Antibody Fv variants against an archaeal Hsp20 family protein

A lysine in a loop of the target, an Hsp20/alpha crystallin family protein from Euryarchaeota, sits where both chains of the starting antibody reach it.

Target sequence: MIRRYYIITRDANHSFKENYWHINYCSCNNVEPLTEFNETKESLIATLDMPCVEKEKIEVTSEEKFIRVFAPTTKGFCFKRDINLPFSTYPEKVHATFKKGILVIEIPKKIKHFKVEIK

Starting design: VH: QVQLVQSGAEVKKPGASVKVSCKASGYTFTNYDINWMRQAPGQGLEWMGWIRVYYNQPTYADKFQGRVTFTLDTSISTAYMELSRLRSDDTAVYYCARDIFGGLSGLAYWGQGTLVTVSS VL: DVVMTQSPLSLPVTLGQPASISCRSSQSLQLLFNFYSLHWYLQKPGQSPQLLIYLASNRFSGVPDRFSGSGSGTDFTLKISRVEAEDVGVYYCMQSGIFPDTFGQGTKLEIK

The two are predicted to dock like this:
């Protein structure tokens, strides 16, 4: 079955971060990259091994409990990884670096501490 | 228990090839990468490259490009390193090693080493 | 290639005393704010290298707590709080963040 995707373009300078329109009218095989997680006190570290990917074409989007990674390869397929977080993050504080074909994402935990008053 | 067991010592003449095996046990072989290093007698460690087992994709340090080949037999959890056109300065102990939890993370588990001696 | 420079290259130490080994890289090894692609290994006489410290400051499982790692950017230090007889060997730092991976030249620790 051929899936059809429609390009959705907004006027003005709004970026959708929904790059669905770049997949238009093609069968694109999505491959899940080998992914490891390492948890620290303050963060979750995700490492995604993505060979044959150009850094500039990697797309990382973050929501409060969700991270999406998408990257077309030079080999005709795409890496895609959706990460459901077991905690809330600050999406604007998620950081990533790409080295040796490996994407490293630091996902800070939203930790709140309340002082309990003794009455 | 993670273990890497390498093939035994070899003596080769210049111009020959050698193939060293590295058999893994105690973990899911395809979830981790294998790195290859060598150490000439009395010298330090030299990284030769690595193979992404999950993707069956080798990467070689430029110094070894064209002479070294990394291969896998996943049915027996074994990685191989083949070095061709051997020279006397290829005499070294060759090591395989596995990462902790992905590339960039350090090399936690090492094989016992394989001495390759190249002499005329 | 990233050059890894260790100091000292020879380190005679009295049993029970502290020891410190420096490793300097020719380029920054920073991956993220608190993570550096710098690792420390010990190669005991006649043995394969064994991992001590990964990502600059994390002790690998089973490594005694007298070993610690610190540093950032290009300057890193391995410390042993009290040297024991089994600590004899050659210590290597290694970077894994910039292709190709490279090792320091080694620091030989001996009991004097």
């Amino acid at each position: 079955m051929i899936r059809r995707y429609y390009i959705i373009t907004r006027d003005a300078n709004h970026s959708f971060k929904e790059n669905y329109w770049h997949i238009n009218y093609c069968s694109c095989n999505n491959v899940e990259p080998l992914t490891e997680f390492n948890e620290t006190k303050e963060s979750l570290i995700a490492t995604l091994d993505m060979p044959c990917v150009e850094k500039e074409k990697i797309e990382v989007t973050s929501e409060e409990k969700f991270i999406r990674v998408f990257a077309p390869t030079t080999k005709g397929f795409c890496f895609k990884r959706d990460i459901n977080l077991p905690f809330s993050t600050y999406p604007e504080k998620v950081h990533a670096t790409f080295k040796k074909g490996i994407l490293v994402i630091e996902i800070p935990k939203k930790i709140k501490h309340f002082k309990v008053e003794i009455k | 228990q993670v273990q890497l067991v390498q093939s035994g010592a070899e003596v080769k003449k210049p111009g020959a090839s050698v193939k060293v095996s590295c058999k893994a046990s105690g973990y899911t072989f395809t979830n981790y990468d294998i790195n290859w290093m060598r150490q000439a007698p009395g010298q330090g460690l030299e990284w030769m490259g690595w193979i992404r087992v999950y993707y069956n994709q080798p990467t070689y340090a430029d110094k070894f490009q064209g002479r070294v080949t990394f291969t896998l037999d996943t049915s027996i959890s074994t990685a191989y390193m083949e070095l061709s056109r051997l020279r006397s300065d290829d005499t070294a102990v060759y090591y395989c090693a596995r990462d902790i939890f992905g590339g960039l993370s350090g090399l936690a588990y090492w094989g016992q080493g394989t001495l390759v001696t190249v002499s005329s | 290639d990233v050059v890894m420079t260790q100091s000292p290259l020879s380190l005679p130490v009295t049993l029970g005393q502290p020891a410190s080994i420096s490793c300097r890289s020719s380029q920054s090894l920073q991956l993220l704010f608190n993570f550096y692609s710098l690792h420390w290994y010990l190669q005991k006489p006649g043995q394969s290298p064994q991992l001590l410290i990964y990502l600059a400051s994390n002790r690998f499982s089973g490594v005694p707590d007298r070993f610690s790692g610190s540093g950032s950017g290009t300057d890193f230090t391995l410390k042993i709080s009290r040297v024991e007889a089994e600590d004899v060997g050659v210590y290597y730092c290694m970077q894994s963040g910039i292709f190709p991976d490279t090792f320091g030249q080694g620091t030989k620790l001996e009991i004097k």

All structures and outcomes here come from computational prediction, and real binding may differ. H: and L: mark the binder's heavy and light chains, and unprefixed residues belong to the target. Numbering runs sequentially along each chain and follows no antibody scheme.

The lysine is K100. The site also includes nonpolar I45, I102 and V104 and acidic E36 and D49 on strands, with L34 and P51 in loops. The starting design is the best design so far until a variant overtakes it.

1. H:Y54F removes the hydroxyl from a CDR-H2 tyrosine that lies against L34 and hydrogen-bonds to the E32 backbone. Under this replacement, predicted affinity moves sharply downward. The variant has no reliable pose. Since the ring is retained, the missing hydroxyl is the likely cause.

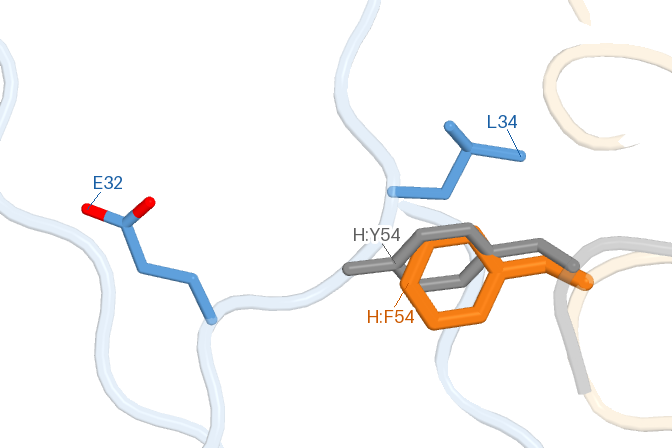
H:Y54F beside E32 and L34, with the old side chain gray, the new one orange and target residues blue. Only one of the repeated predictions is pictured each time, with dashes for its possible hydrogen bonds; the discussion ignores those that don't recur across predictions.

2. Today's variant is H:Y54K, which puts a flexible, positive side chain in place of the tyrosine touching E32 and L34. Predicted call: greatly reduces binding. Its placement on the target is uncertain. Lysine can donate hydrogen bonds, but presumably cannot stand in for a rigid ring with a polar tip.

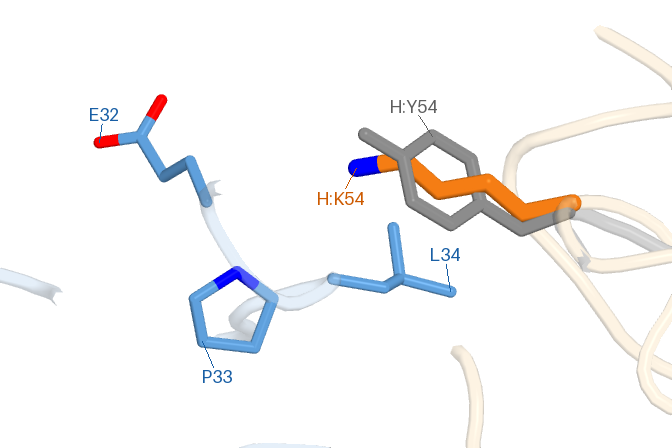
H:Y54K laid onto the earlier pose, with E32, P33 and L34.

3. H:Y54G removes the same side chain altogether, leaving a more flexible backbone by E32 and L34. Probably, this leaves the binder holding the target far less tightly, as modelled. No dependable complex emerges, consistent with glycine supplying neither the packing nor the hydroxyl.

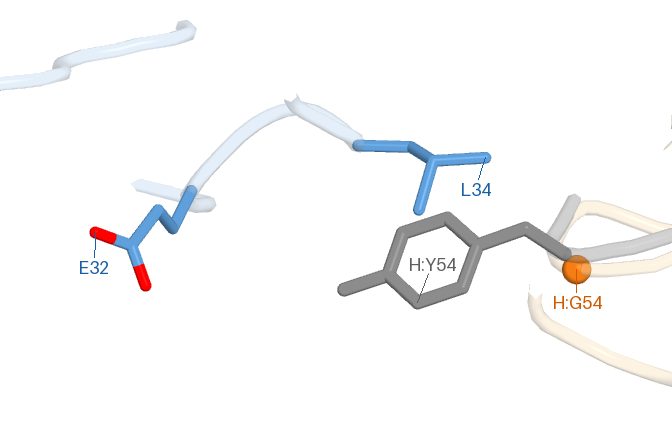
H:Y54G superposed on the earlier pose, near E32 and L34.

4. L:D101S exchanges the CDR-L3 aspartate that forms a salt bridge with K100 for a small, neutral residue. The replacement is predicted to weaken binding severely. The new contacts cannot be assigned, but serine cannot balance the lysine's charge, which suggests that the pairing matters.

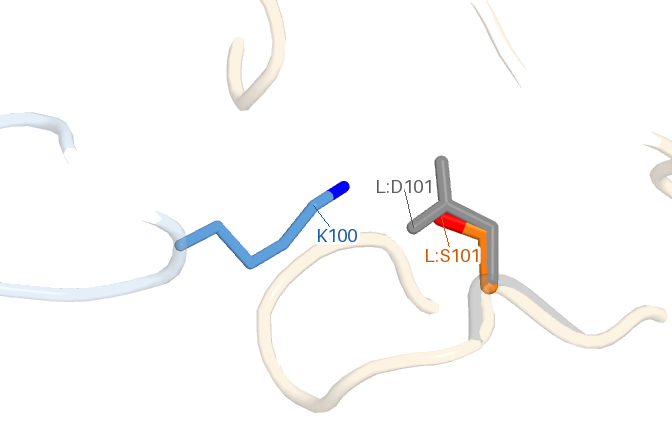
L:D101S placed on the earlier pose, with K100.

5. L:F35I swaps a CDR-L1 ring resting on I45 for a branched aliphatic side chain. If it is made, the binder is expected to bind about equally well. Isoleucine keeps the I45 contact and reaches E106, while H:Y32 meets E36. Either nonpolar residue seems adequate here, and the replacement is not carried forward.

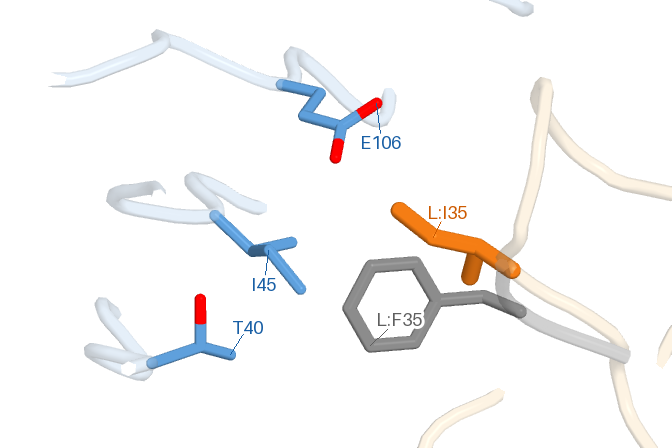
L:F35I among T40, I45 and E106.

6. H:F101G/L:G97L changes both CDR3 loops. H:F101 lies against N38, and L:G97 only grazes K99 and K100. Once the pair is made, the modelled interaction is strengthened. L:L97 packs against K99, H:G101 just brushes E36, and the H:G102 backbone hydrogen-bonds to E36. L:F99 gains contact with K100, and L:L32 trades T97 for I45. Added light-chain packing, a freer heavy-chain loop or both may be responsible. This becomes the best design so far.

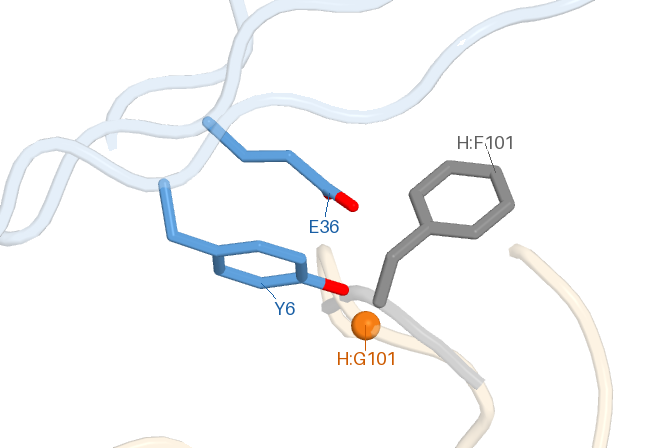
H:F101G with Y6 and E36, the old binder laid onto the new pose.

7. H:Y55M replaces a CDR-H2 tyrosine that hydrogen-bonds to the backbones of L34 and D49 and nestles against D49, P51 and F79. Under this replacement, computed affinity falls steeply. The binder finds no trustworthy pose, plausibly because methionine lacks both the flat ring and the hydroxyl.

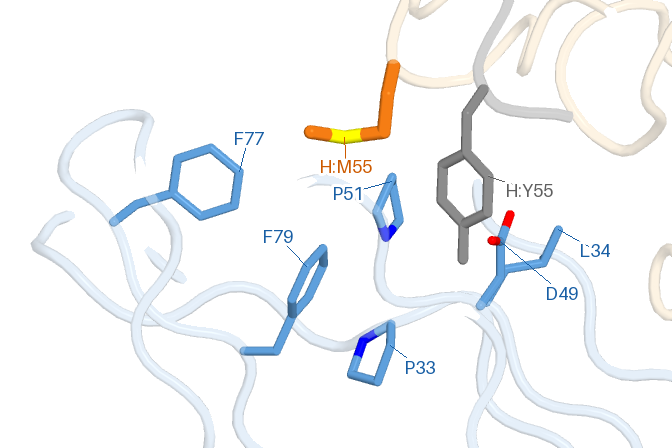
H:Y55M amid target residues including L34, D49, P51 and F79.

8. Next is H:N31I/H:G101N. H:N31, in CDR-H1, makes only glancing contact with L34, as H:G101 does with E36. Predicted call: does essentially nothing to binding. H:I31 now touches T9 and L34, H:N101 packs against and hydrogen-bonds to E36, and the H:G103 backbone bonds to K100. However, the bond from H:G102 to E36 disappears. Gains and losses may cancel, and neither replacement is kept.

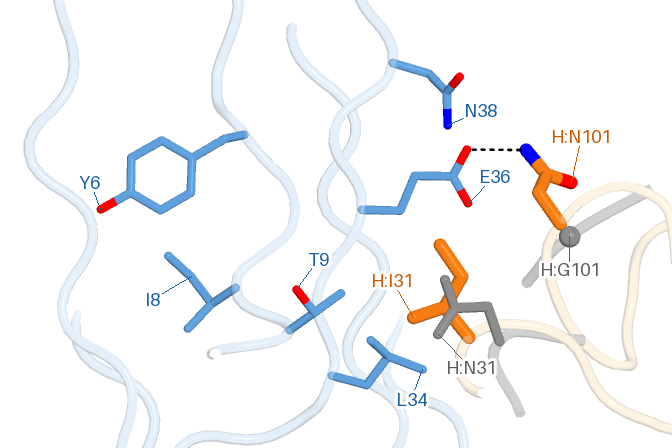
H:N31I/H:G101N with target residues including T9, L34, E36 and N38.

9. H:Y54I puts a branched nonpolar residue in place of the tyrosine, which in the best design so far touches L34 without the E32 hydrogen bond. The prediction is that this leaves the binder attached far less tightly. Its pose is unresolved. Like phenylalanine, lysine and glycine, isoleucine lacks the combination of ring and hydroxyl. That combination seems to matter, though the E32 bond alone cannot explain why.

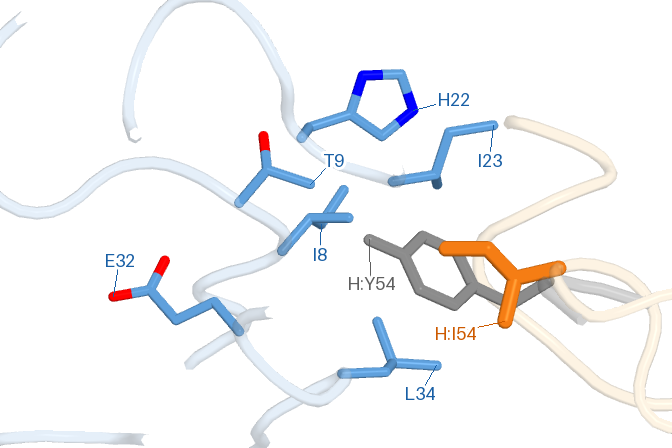
H:Y54I overlaid on the earlier pose, with target residues including T9, E32 and L34.

10. H:R52H/L:F99Y alters two neighbours of K100. H:R52, in CDR-H2, forms a salt bridge with D49, lies against D49 and P51, and hydrogen-bonds to the K100 and G101 backbones. L:F99, in CDR-L3, rests on K100. The pair greatly weakens predicted binding. No clear pose remains. Losing arginine's reach and charge is a plausible cause, but neither replacement is tested alone.

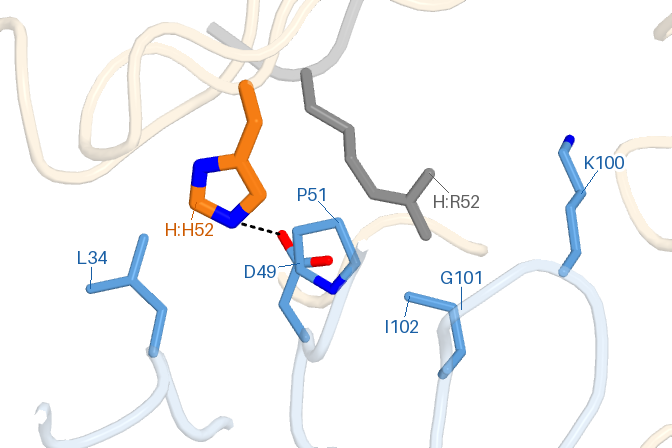
H:R52H with target residues including D49, P51, K100 and G101.

11. L:F35R introduces a positive charge where phenylalanine contacts I45. If it is made, the binder is expected to bind much worse. The complex cannot be placed with confidence. Since isoleucine is tolerated here, a long, charged side chain probably suits this nonpolar contact poorly.

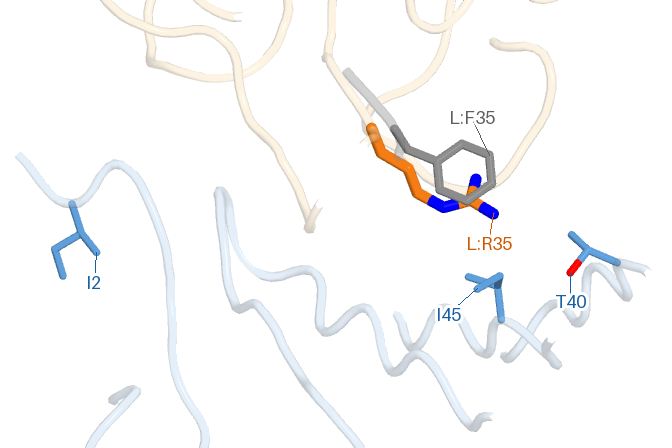
L:F35R near I2, T40 and I45.

12. H:Q57I replaces a CDR-H2 glutamine that now only skims P51 and C52. Once it is made, the predicted interaction is strengthened. Isoleucine settles against P51, and a nonpolar match to the proline ring is the likely benefit. Elsewhere, the H:I100 backbone hydrogen-bonds to R4, H:R98 comes near that same positive residue, and L:F99 leaves K100. This variant is carried forward as the best design so far.

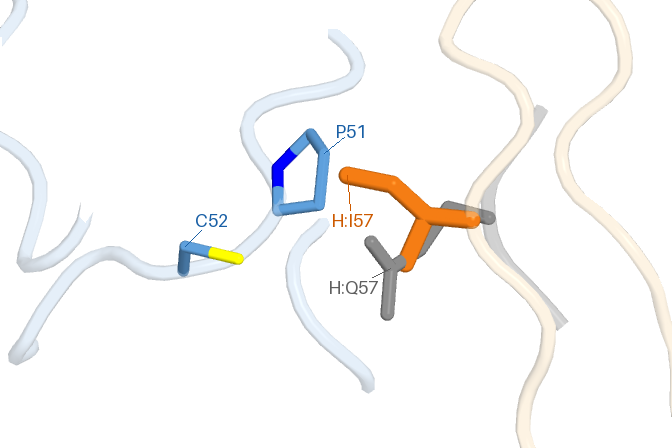
H:Q57I beside P51 and C52.

13. H:N31D gives a negative charge to the CDR-H1 position that scarcely reaches L34. Under this replacement, computed affinity moves downward. Aspartate touches L34 just as lightly, L:F99 regains K100, and H:R98 is no longer close to R4. These contacts do not explain the decline, and asparagine stays.

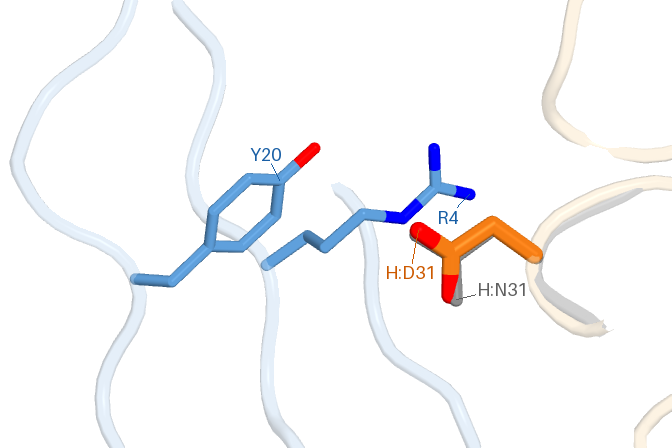
H:N31D with R4 and Y20, the old binder superposed on the new pose.

14. Today's variant is H:I100L/L:D101G. H:I100, in CDR-H3, bonds to R4 through its backbone, and L:D101 pairs with K100. Predicted call: greatly reduces binding. The pose is too uncertain to read. Loss of the salt bridge would agree with variant 4, although a cost from the leucine cannot be excluded.

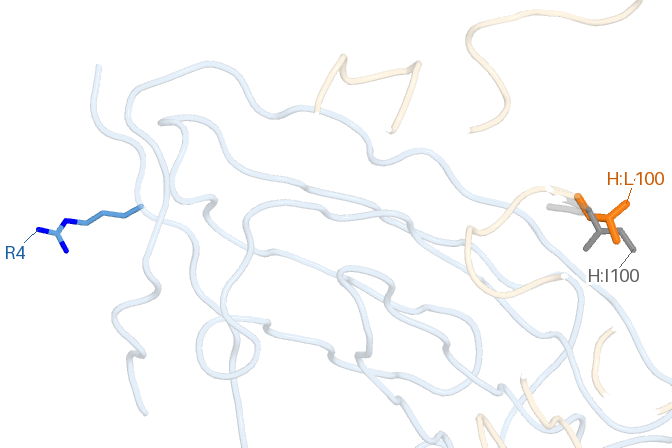
H:I100L next to R4.

15. H:D33F puts an aromatic ring in CDR-H1, where aspartate sits close to the likewise negative D49. Probably, this leaves the binder holding the target far more tightly, according to the prediction. Phenylalanine packs against D49 and I102, so it likely both relieves repulsion and covers nonpolar surface. L:F99 returns to K100, while R4 loses its bond to H:I100 and its proximity to H:R98. The replacement is kept.

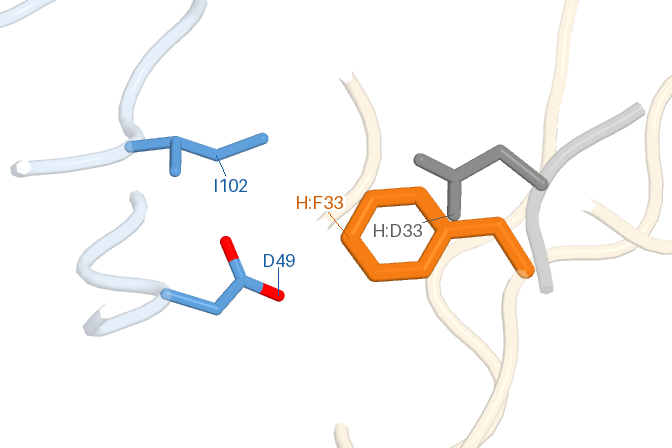
H:D33F beside D49 and I102.

Variant 15 is the best design overall. It carries H:D33F/H:Q57I/H:F101G/L:G97L, has a confidently modelled interface, and is predicted to bind far better than the start.

Final design: VH: QVQLVQSGAEVKKPGASVKVSCKASGYTFTNYFINWMRQAPGQGLEWMGWIRVYYNIPTYADKFQGRVTFTLDTSISTAYMELSRLRSDDTAVYYCARDIGGGLSGLAYWGQGTLVTVSS VL: DVVMTQSPLSLPVTLGQPASISCRSSQSLQLLFNFYSLHWYLQKPGQSPQLLIYLASNRFSGVPDRFSGSGSGTDFTLKISRVEAEDVGVYYCMQSLIFPDTFGQGTKLEIK

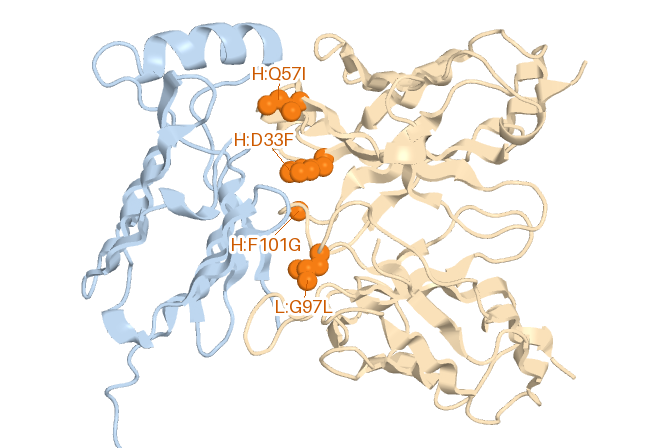
The final complex, with the target pale blue, the binder pale orange and side chains that differ from the start as orange spheres.

For this target, the predictions favor opposite charges facing D49 and K100: arginine at H:52 and aspartate at L:101. They favor tyrosine at H:54 against L34, and at H:55, where it combines packing with hydrogen bonds to the target backbone. Nonpolar side chains suit the surroundings, with phenylalanine at H:33 over D49 and I102 and isoleucine at H:57 on P51. Glycine at H:101 and leucine at L:97 are favored as a pair. H:W50 and H:L104 cover K100 and I102, and L:L32 covers I45 and V104, though no variant tests these positions.

The predictions argue against acidic residues at H:33 or H:31, arginine at L:35, replacing either of those tyrosines, and removing either salt bridge. Extra contacts alone, as in variants 5 and 8, do not guarantee better predicted binding.